Substitutions in a minibinder against RusA

The target is crossover junction endodeoxyribonuclease RusA from Corynebacterium.

Target sequence: MTAPTTTPLLDCFIPGVPATQGSKRHVGNGRLVEMDKKLPTWRETIRLICRTKYKGEPIDAPVFVSVTFYLDRPKRPKFDRPATPGDLDKYMRALGDGLTGVVLKDDARIVHWDARKEYAPDSHMTGAHVTVKNAA

Starting binder sequence: QSEEVKEAKEFLKKNFTKEEIQELYDIFVEKNDHELVMKKVYKKTGPKSEKYRKNMGVFFLALDSVIKNQ

The predicted pose of the binder on its target:
């Protein structure tokens, strides 16, 4: 893997409380809803920051996406990193969906993820640091 | 918009001029300096602002919404 020496196509911080996508529960009458109630606000924030920071047509080419999710630190964390409820792949799913139609034509264009969960240094610093780079 | 975002918009409109809101937005977006944003807000409004520390995304959405309605 070549270390990036080029300017990323997107390099931004998305503020807020990251939310997961893809965990569903039944609420009666055969309906399914997302379990994470913070998801709508989180996706709106992703889209708006990305629309502000990325100018041009959505990318229709292979990309690498790198992300660090900064999660709220409890007063007495069990581990140095957030090995806690909220699966990393479900945070990635919410981000990929938020990038679609704004930065990327389709999140199927993501051929490589570099993703991690970390604790934010303070509660006002939760969010996600995202870079998008051309894969070629 | 969520009710949290609507509440934050009213908080901003009540306590800040449009020039101050633009300044807060620029610090947020260009510098990613959330601590400075909260310091400036707290200086003007006192502890009423502390609830926004826990979700800076709500505060950002409110800032953006107020600016675009101007």
């Amino acid at each position: 893997m070549t270390a990036p020496t080029t300017t990323p196509l997107l390099d931004c911080f998305i503020p807020g409380v990251p939310a997961t996508q893809g965990s569903k529960r039944h609420v009666g009458n055969g309906r399914l809803v997302e379990m994470d109630k913070k998801l709508p606000t989180w996706r709106e924030t992703i889209r708006l920051i990305c629309r502000t920071k990325y100018k041009g047509e959505p990318i229709d080419a292979p990309v690498f996406v790198s992300v660090t999710f900064y999660l709220d630190r409890p007063k007495r964390p069990k581990f140095d990193r957030p090995a806690t409820p909220g699966d990393l792949d479900k945070y990635m799913r919410a981000l990929g969906d938020g990038l679609t139609g704004v930065v990327l034509k389709d999140d199927a264009r993501i051929v490589h993820w570099d993703a991690r969960k970390e604790y934010a240094p303070d509660s006002h610093m939760t969010g996600a640091h995202v870079t998008v780079k051309n894969a070629a | 918009q969520s009710e949290e975002v609507k509440e934050a918009k009213e908080f901003l409109k009540k306590n800040f001029t449009k020039e101050e809101i633009q300044e807060l937005y620029d610090i947020f977006v260009e510098k990613n300096d959330h601590e400075l944003v909260m310091k400036k807000v707290y200086k003007k409004t006192g502890p009423k602002s502390e609830k926004y520390r826990k979700n800076m995304g709500v505060f950002f959405l409110a800032l953006d919404s107020v600016i675009k309605n101007q």

All structures and binding effects here are computer predictions, not measurements.

1. In binder helix 5, Gly57 grazes target Pro15, Gly16 and Thr45, while Phe60 rests against target Leu48 and Ile49. How would Gly57Ala/Phe60Tyr change engagement with the target? Result: It greatly weakens predicted engagement relative to the starting design, which remains the reference. No reliable binding pose emerges. Both substitutions add bulk, so crowding is plausible, but their effects cannot be separated.

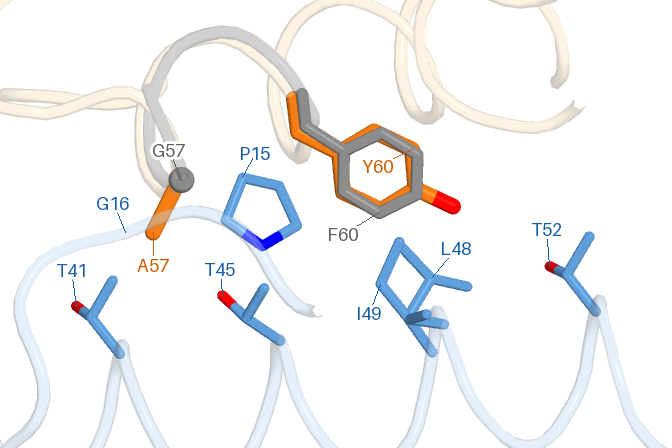
Gly57Ala/Phe60Tyr near target Pro15, Thr45, Leu48 and Ile49, with old side chains gray, new ones orange and target residues blue. Only one of the repeated predictions is pictured each time, with dashes for its possible hydrogen bonds; only those that persist from model to model count as bonds in the text.

2. Binder Asp64, in helix 5, lightly brushes target Leu48. Could Asp64Met give a tighter hold? Result: No, the modelled hold is far looser. The mutant finds no dependable placement. Methionine might seem a natural neighbor for leucine, but its length may be hard to accommodate here.

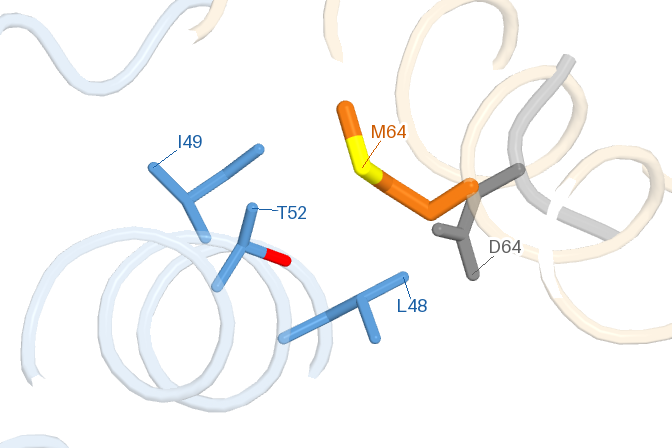
Asp64Met near target Leu48, Ile49 and Thr52.

3. Binder His34, in helix 3, lies against target Phe13 and Pro15 and hydrogen-bonds to the backbone of target His124. How does His34Asp compare with the reference in affinity? Result: Its predicted affinity matches closely, and it is not kept. Aspartate only skims Pro15, while binder Phe28 moves from Pro15 to target Leu48 and Ile49, perhaps offsetting the loss.

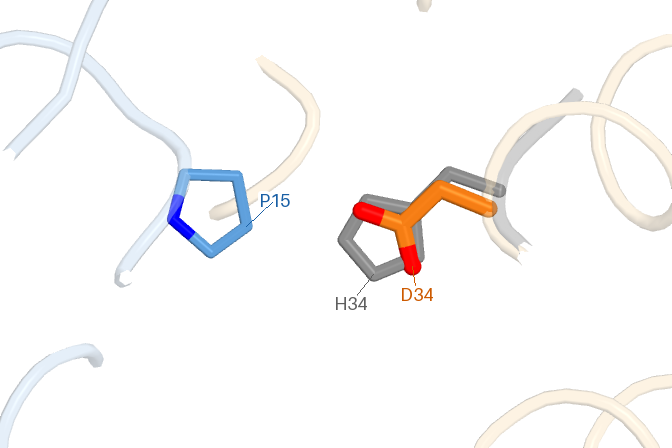
His34Asp near target Pro15, with the old binder overlaid on the new pose.

4. Binder Leu61, in helix 5, nestles among Thr41, Glu44, Thr45 and Leu48 of a target helix. Is Leu61Phe a weaker or stronger partner? Result: Much weaker, the prediction suggests. No credible pose is found. A rigid aromatic ring probably fits poorly in the space leucine occupies.

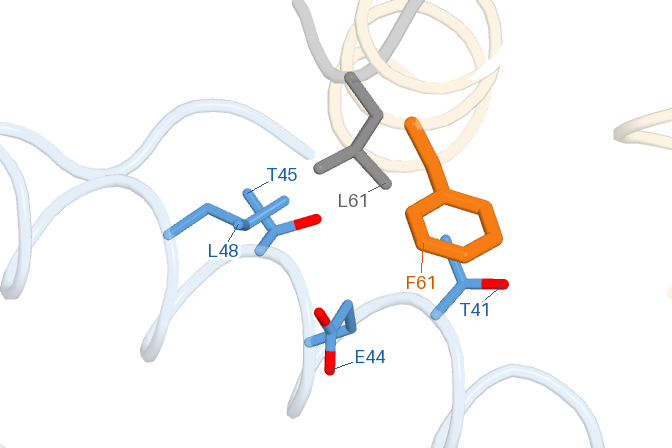
Leu61Phe near target Thr41, Glu44, Thr45 and Leu48.

5. Binder Phe60 leans on target Leu48 and Ile49. How would Phe60Leu change engagement? Result: It greatly strengthens predicted engagement, and this mutant becomes the reference. Leucine makes only light contact with target Pro15, Leu48 and Ile49. However, binder Phe28 shifts from Pro15 onto Leu48 and Ile49, and binder Met56 reaches Pro15. The smaller side chain may let its neighbors settle against this hydrophobic patch.

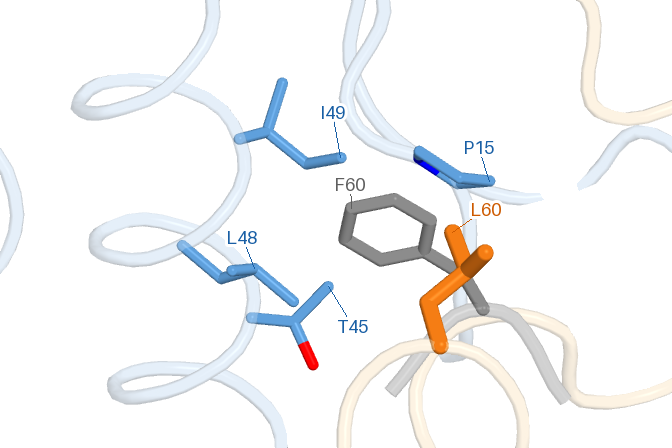
Phe60Leu near target Pro15, Thr45, Leu48 and Ile49.

6. Binder Leu61 now touches target Thr41, Glu44 and Leu48. Could Leu61Met give a tighter hold? Result: No, the computed hold is much looser. The pose shifts, and methionine retains only Glu44 from that group. Hydrophobicity alone seems insufficient, as an unbranched, flexible chain does not reproduce leucine's shape.

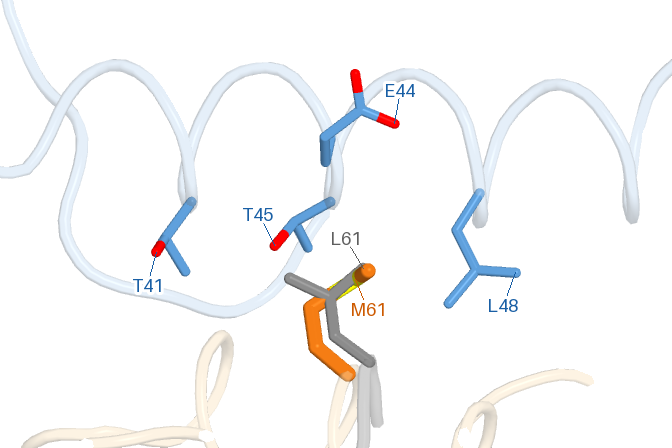
Leu61Met near target Thr41, Glu44, Thr45 and Leu48.

7. Binder Asp64 now sits against target Leu48. How does Asp64Glu compare in affinity? Result: It falls short of the reference in the prediction. Glutamate keeps the Leu48 contact and adds a salt bridge to target Arg51, so the contacts do not explain the decline. Together with the methionine mutant, this suggests that a short side chain suits the position.

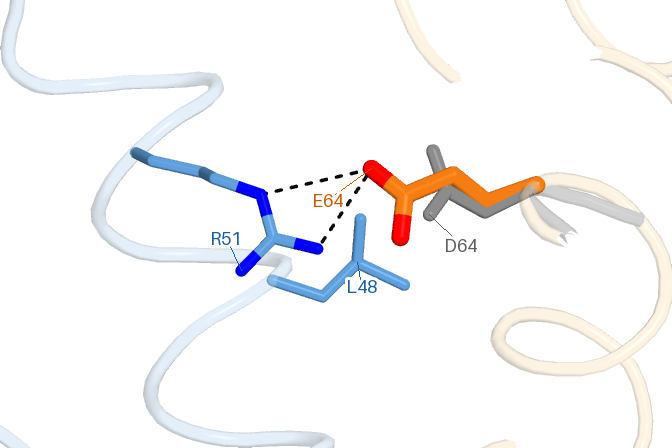
Asp64Glu near target Leu48 and Arg51.

8. Binder Leu61 contacts target Thr41, Glu44 and Leu48, a partly polar setting. Is Leu61Gln a weaker or stronger partner? Result: Far weaker, as modelled. Glutamine hydrogen-bonds to target Thr45 and the Thr41 backbone but loses Leu48. Those bonds probably cannot repay the cost of stripping water from an amide and giving up leucine's nonpolar fit.

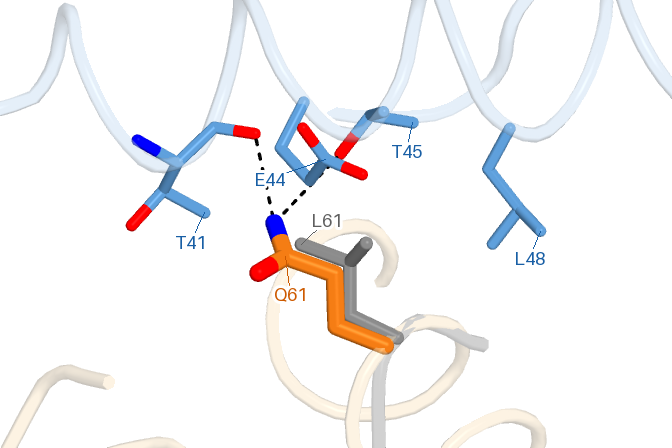
Leu61Gln near target Thr41, Glu44, Thr45 and Leu48.

9. Binder Asn55, in the loop before helix 5, lies against target Val17. How would Asn55Asp change engagement? Result: It leaves predicted engagement about the same, and the reference stands. The similarly shaped aspartate preserves the Val17 contact and forms a salt bridge with target Lys38. Water may compete too well for this charge pair to help.

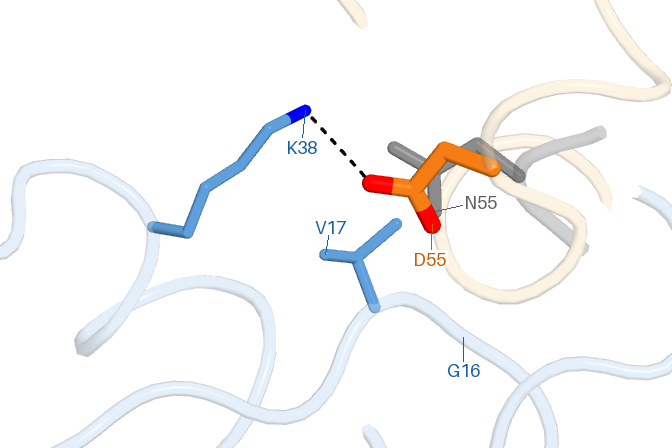
Asn55Asp near target Gly16, Val17 and Lys38.

10. Binder Arg53, in helix 4, rests against target His124 and hydrogen-bonds to it. Could Arg53Thr give a tighter hold? Result: No, the predicted hold stays similar, and arginine remains. Threonine scarcely reaches His124, though binder Met38 now contacts it. The arginine's hydrogen bond appears dispensable.

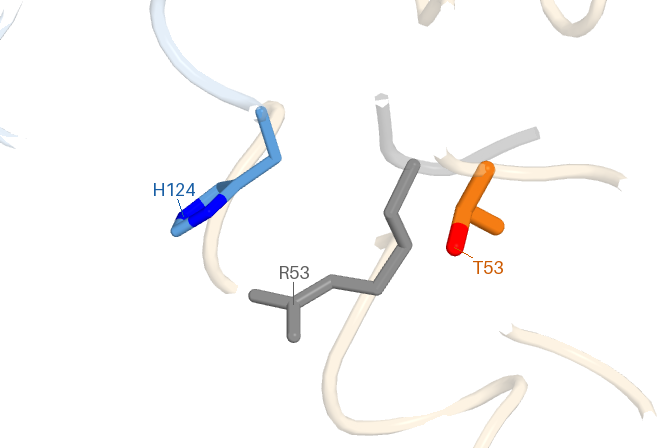
Arg53Thr near target His124.

11. Binder Asn32, in the loop before helix 3, touches target Lys53, and binder His34 touches target Pro15. How does Asn32Gln/His34Met compare in affinity? Result: It closely matches the reference in computed affinity and is not adopted. Glutamine keeps Lys53 and hydrogen-bonds to the backbone of target Phe13, while methionine trades Pro15 for Phe13. This part of the interface seems to tolerate several arrangements.

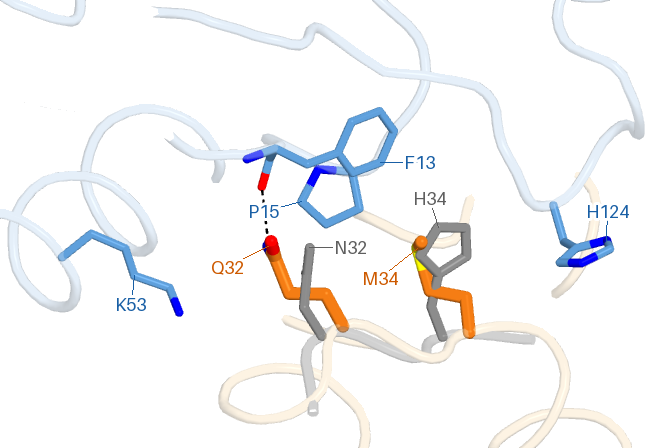
Asn32Gln/His34Met near target Phe13, Pro15, Lys53 and His124, with the old binder overlaid on the new pose.

12. Binder Asn32 contacts target Lys53, and binder Arg53 hydrogen-bonds to target His124. Is Asn32Gly/Arg53Met a weaker or stronger partner? Result: Stronger, by prediction, and both substitutions enter the reference. Glycine has no lasting target contact, and methionine just grazes His124. Binder Phe28 returns to target Pro15, binder Val29 regains a backbone hydrogen bond with target Lys53, and binder His34 meets target Met125. These contacts do not clearly explain the gain, and neither substitution can be credited alone.

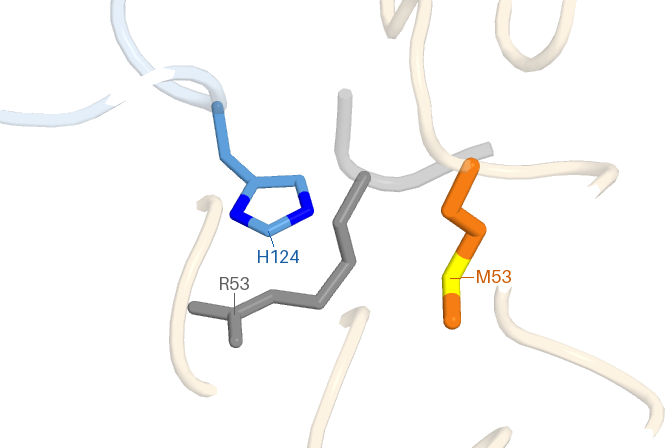
Arg53Met near target His124.

13. Binder Ser2, near the N-terminus, brushes target Thr41, while binder Leu61 now lies against target Thr41, Glu44 and Thr45. How would Ser2Leu/Leu61Ile change engagement? Result: It sharply weakens modelled engagement. Leu2 makes no consistent contact, and Ile61 keeps the same neighbors. Isoleucine branches closer to the backbone, which may spoil the fit or strain the helix, but Ser2Leu could also contribute.

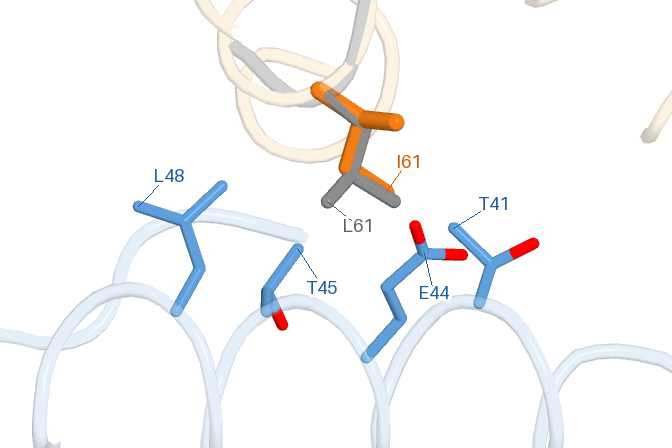
Leu61Ile near target Thr41, Glu44, Thr45 and Leu48.

14. Binder Met56, in helix 5, rests against target His124. Could Met56Leu give a tighter hold? Result: No, the expected hold is similar, so methionine stays. Leucine also touches His124, while binder His34 loses target Met125. The two nonpolar side chains seem to do much the same job.

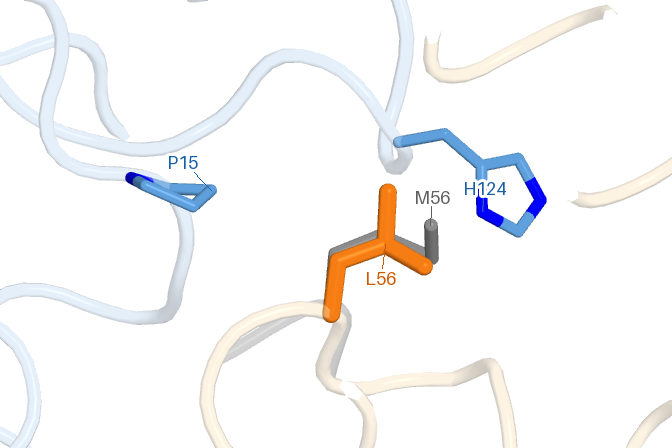
Met56Leu near target Pro15 and His124.

15. Binder Leu61 touches target Thr41, Glu44 and Thr45 in a reference that now carries Gly32, Met53 and Leu60. How does Leu61Phe compare in this setting? Result: Its predicted affinity falls far short of the reference. A pose is found this time, but the ring retains only Glu44. The intervening substitutions apparently have not made room for it.

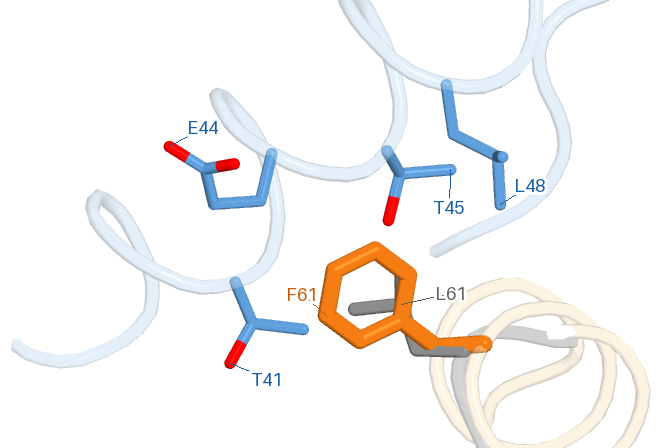
Leu61Phe near target Thr41, Glu44, Thr45 and Leu48.

16. Binder Gly57 lies just within reach of target Pro15, Gly16 and Thr45. Is Gly57Ala alone a weaker or stronger partner? Result: Weaker, the model indicates. The added methyl group presses against Thr45. Alanine usually favors a helix more than glycine does, but here it may prevent a close approach. It could also have contributed to the first mutant's decline.

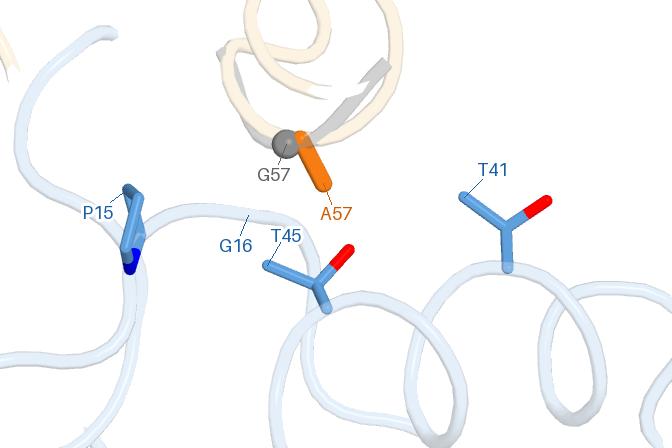
Gly57Ala near target Pro15, Gly16, Thr41 and Thr45.

17. Binder Asn55 sits against target Val17. How would Asn55Ser change engagement? Result: It markedly weakens predicted engagement. Serine only skims target Gly16 and Val17. Since aspartate was tolerated, the size and shape it shares with asparagine probably matter more than charge.

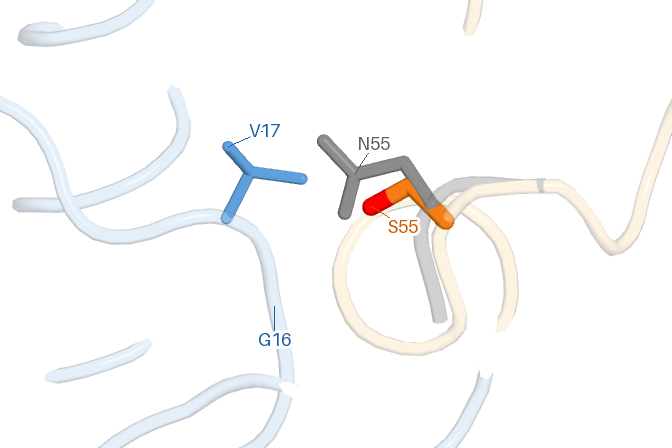
Asn55Ser near target Gly16 and Val17.

18. Binder Met53 lightly touches target His124. Could Met53Lys give a tighter hold? Result: No, the computed hold is looser. Lysine contacts His124 more fully, but binder Met38 loses its contact there. Positive charge may be unhelpful, although the neutral outcome of Arg53Thr suggests that charge is not the whole explanation.

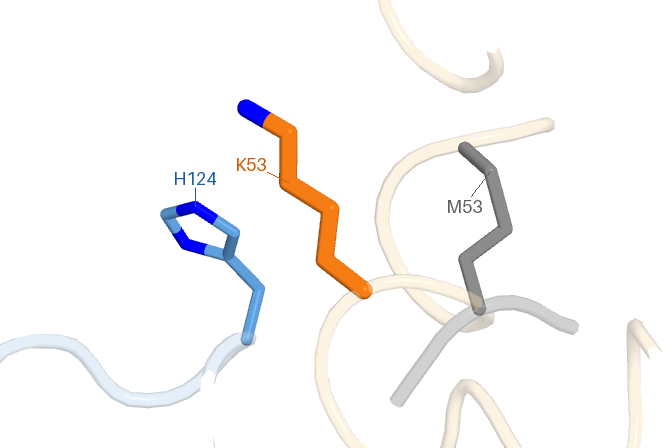
Met53Lys near target His124.

19. Binder Met56 makes a nonpolar contact with target His124. How does Met56Gln compare in affinity? Result: It outperforms the reference in predicted affinity and replaces it. Glutamine lies against target Pro15 and hydrogen-bonds to the His124 backbone, while binder Phe28 moves onto target Leu48, Ile49 and Thr52. The amide probably helps by satisfying a backbone group in a way that neither methionine nor leucine can.

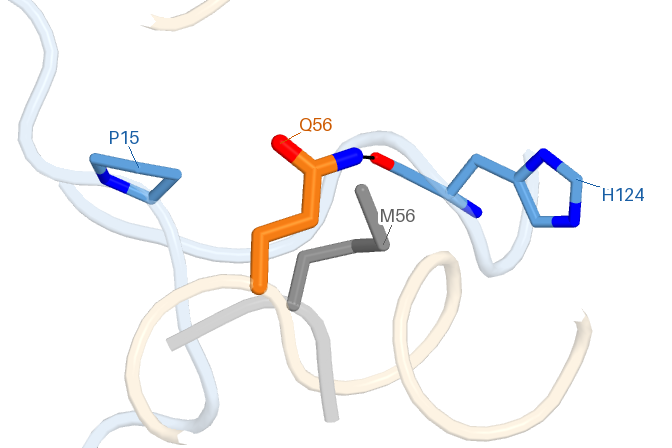
Met56Gln near target Pro15 and His124.

The best design carries Asn32Gly/Arg53Met/Met56Gln/Phe60Leu. It is predicted to bind far better than the starting design, with a confidently modelled interface.

Final binder sequence: QSEEVKEAKEFLKKNFTKEEIQELYDIFVEKGDHELVMKKVYKKTGPKSEKYMKNQGVFLLALDSVIKNQ

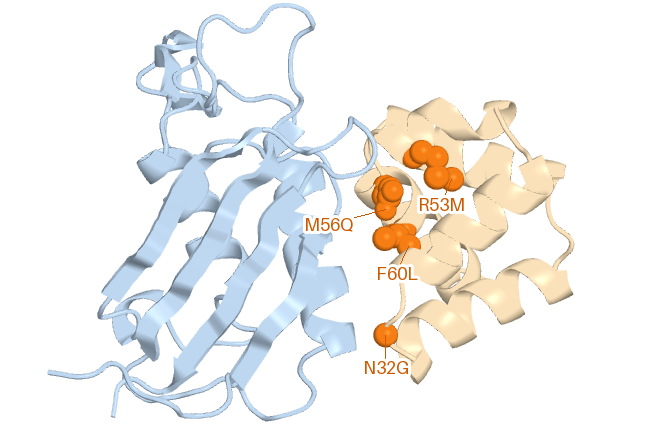
The final complex, with the target pale blue, the binder pale orange and side chains that differ from the start shown as orange spheres.

Against the target helix bearing Thr41, Glu44, Thr45, Leu48 and Ile49, the predictions favor a close fit from binder helix 5: glycine at 57, leucine rather than phenylalanine at 60, leucine at 61 and the short aspartate at 64. Position 61 appears especially demanding, since aromatic, unbranched and polar replacements all fare badly. Binder Phe28, never substituted, covers target Leu48, Ile49 and Thr52 in the final model.

Along the target's Pro15, Val17 and His124, the predictions favor asparagine or aspartate at binder position 55 and a glutamine at 56 that can hydrogen-bond to the target backbone. Methionine is preferred to lysine at binder position 53, with its gain over arginine seen only alongside Gly32. Position 34 is more forgiving. The changes to avoid are extra bulk at 57 or 64, serine at 55 and replacement of Leu61. A new salt bridge or hydrogen bond is not enough by itself to improve predicted binding.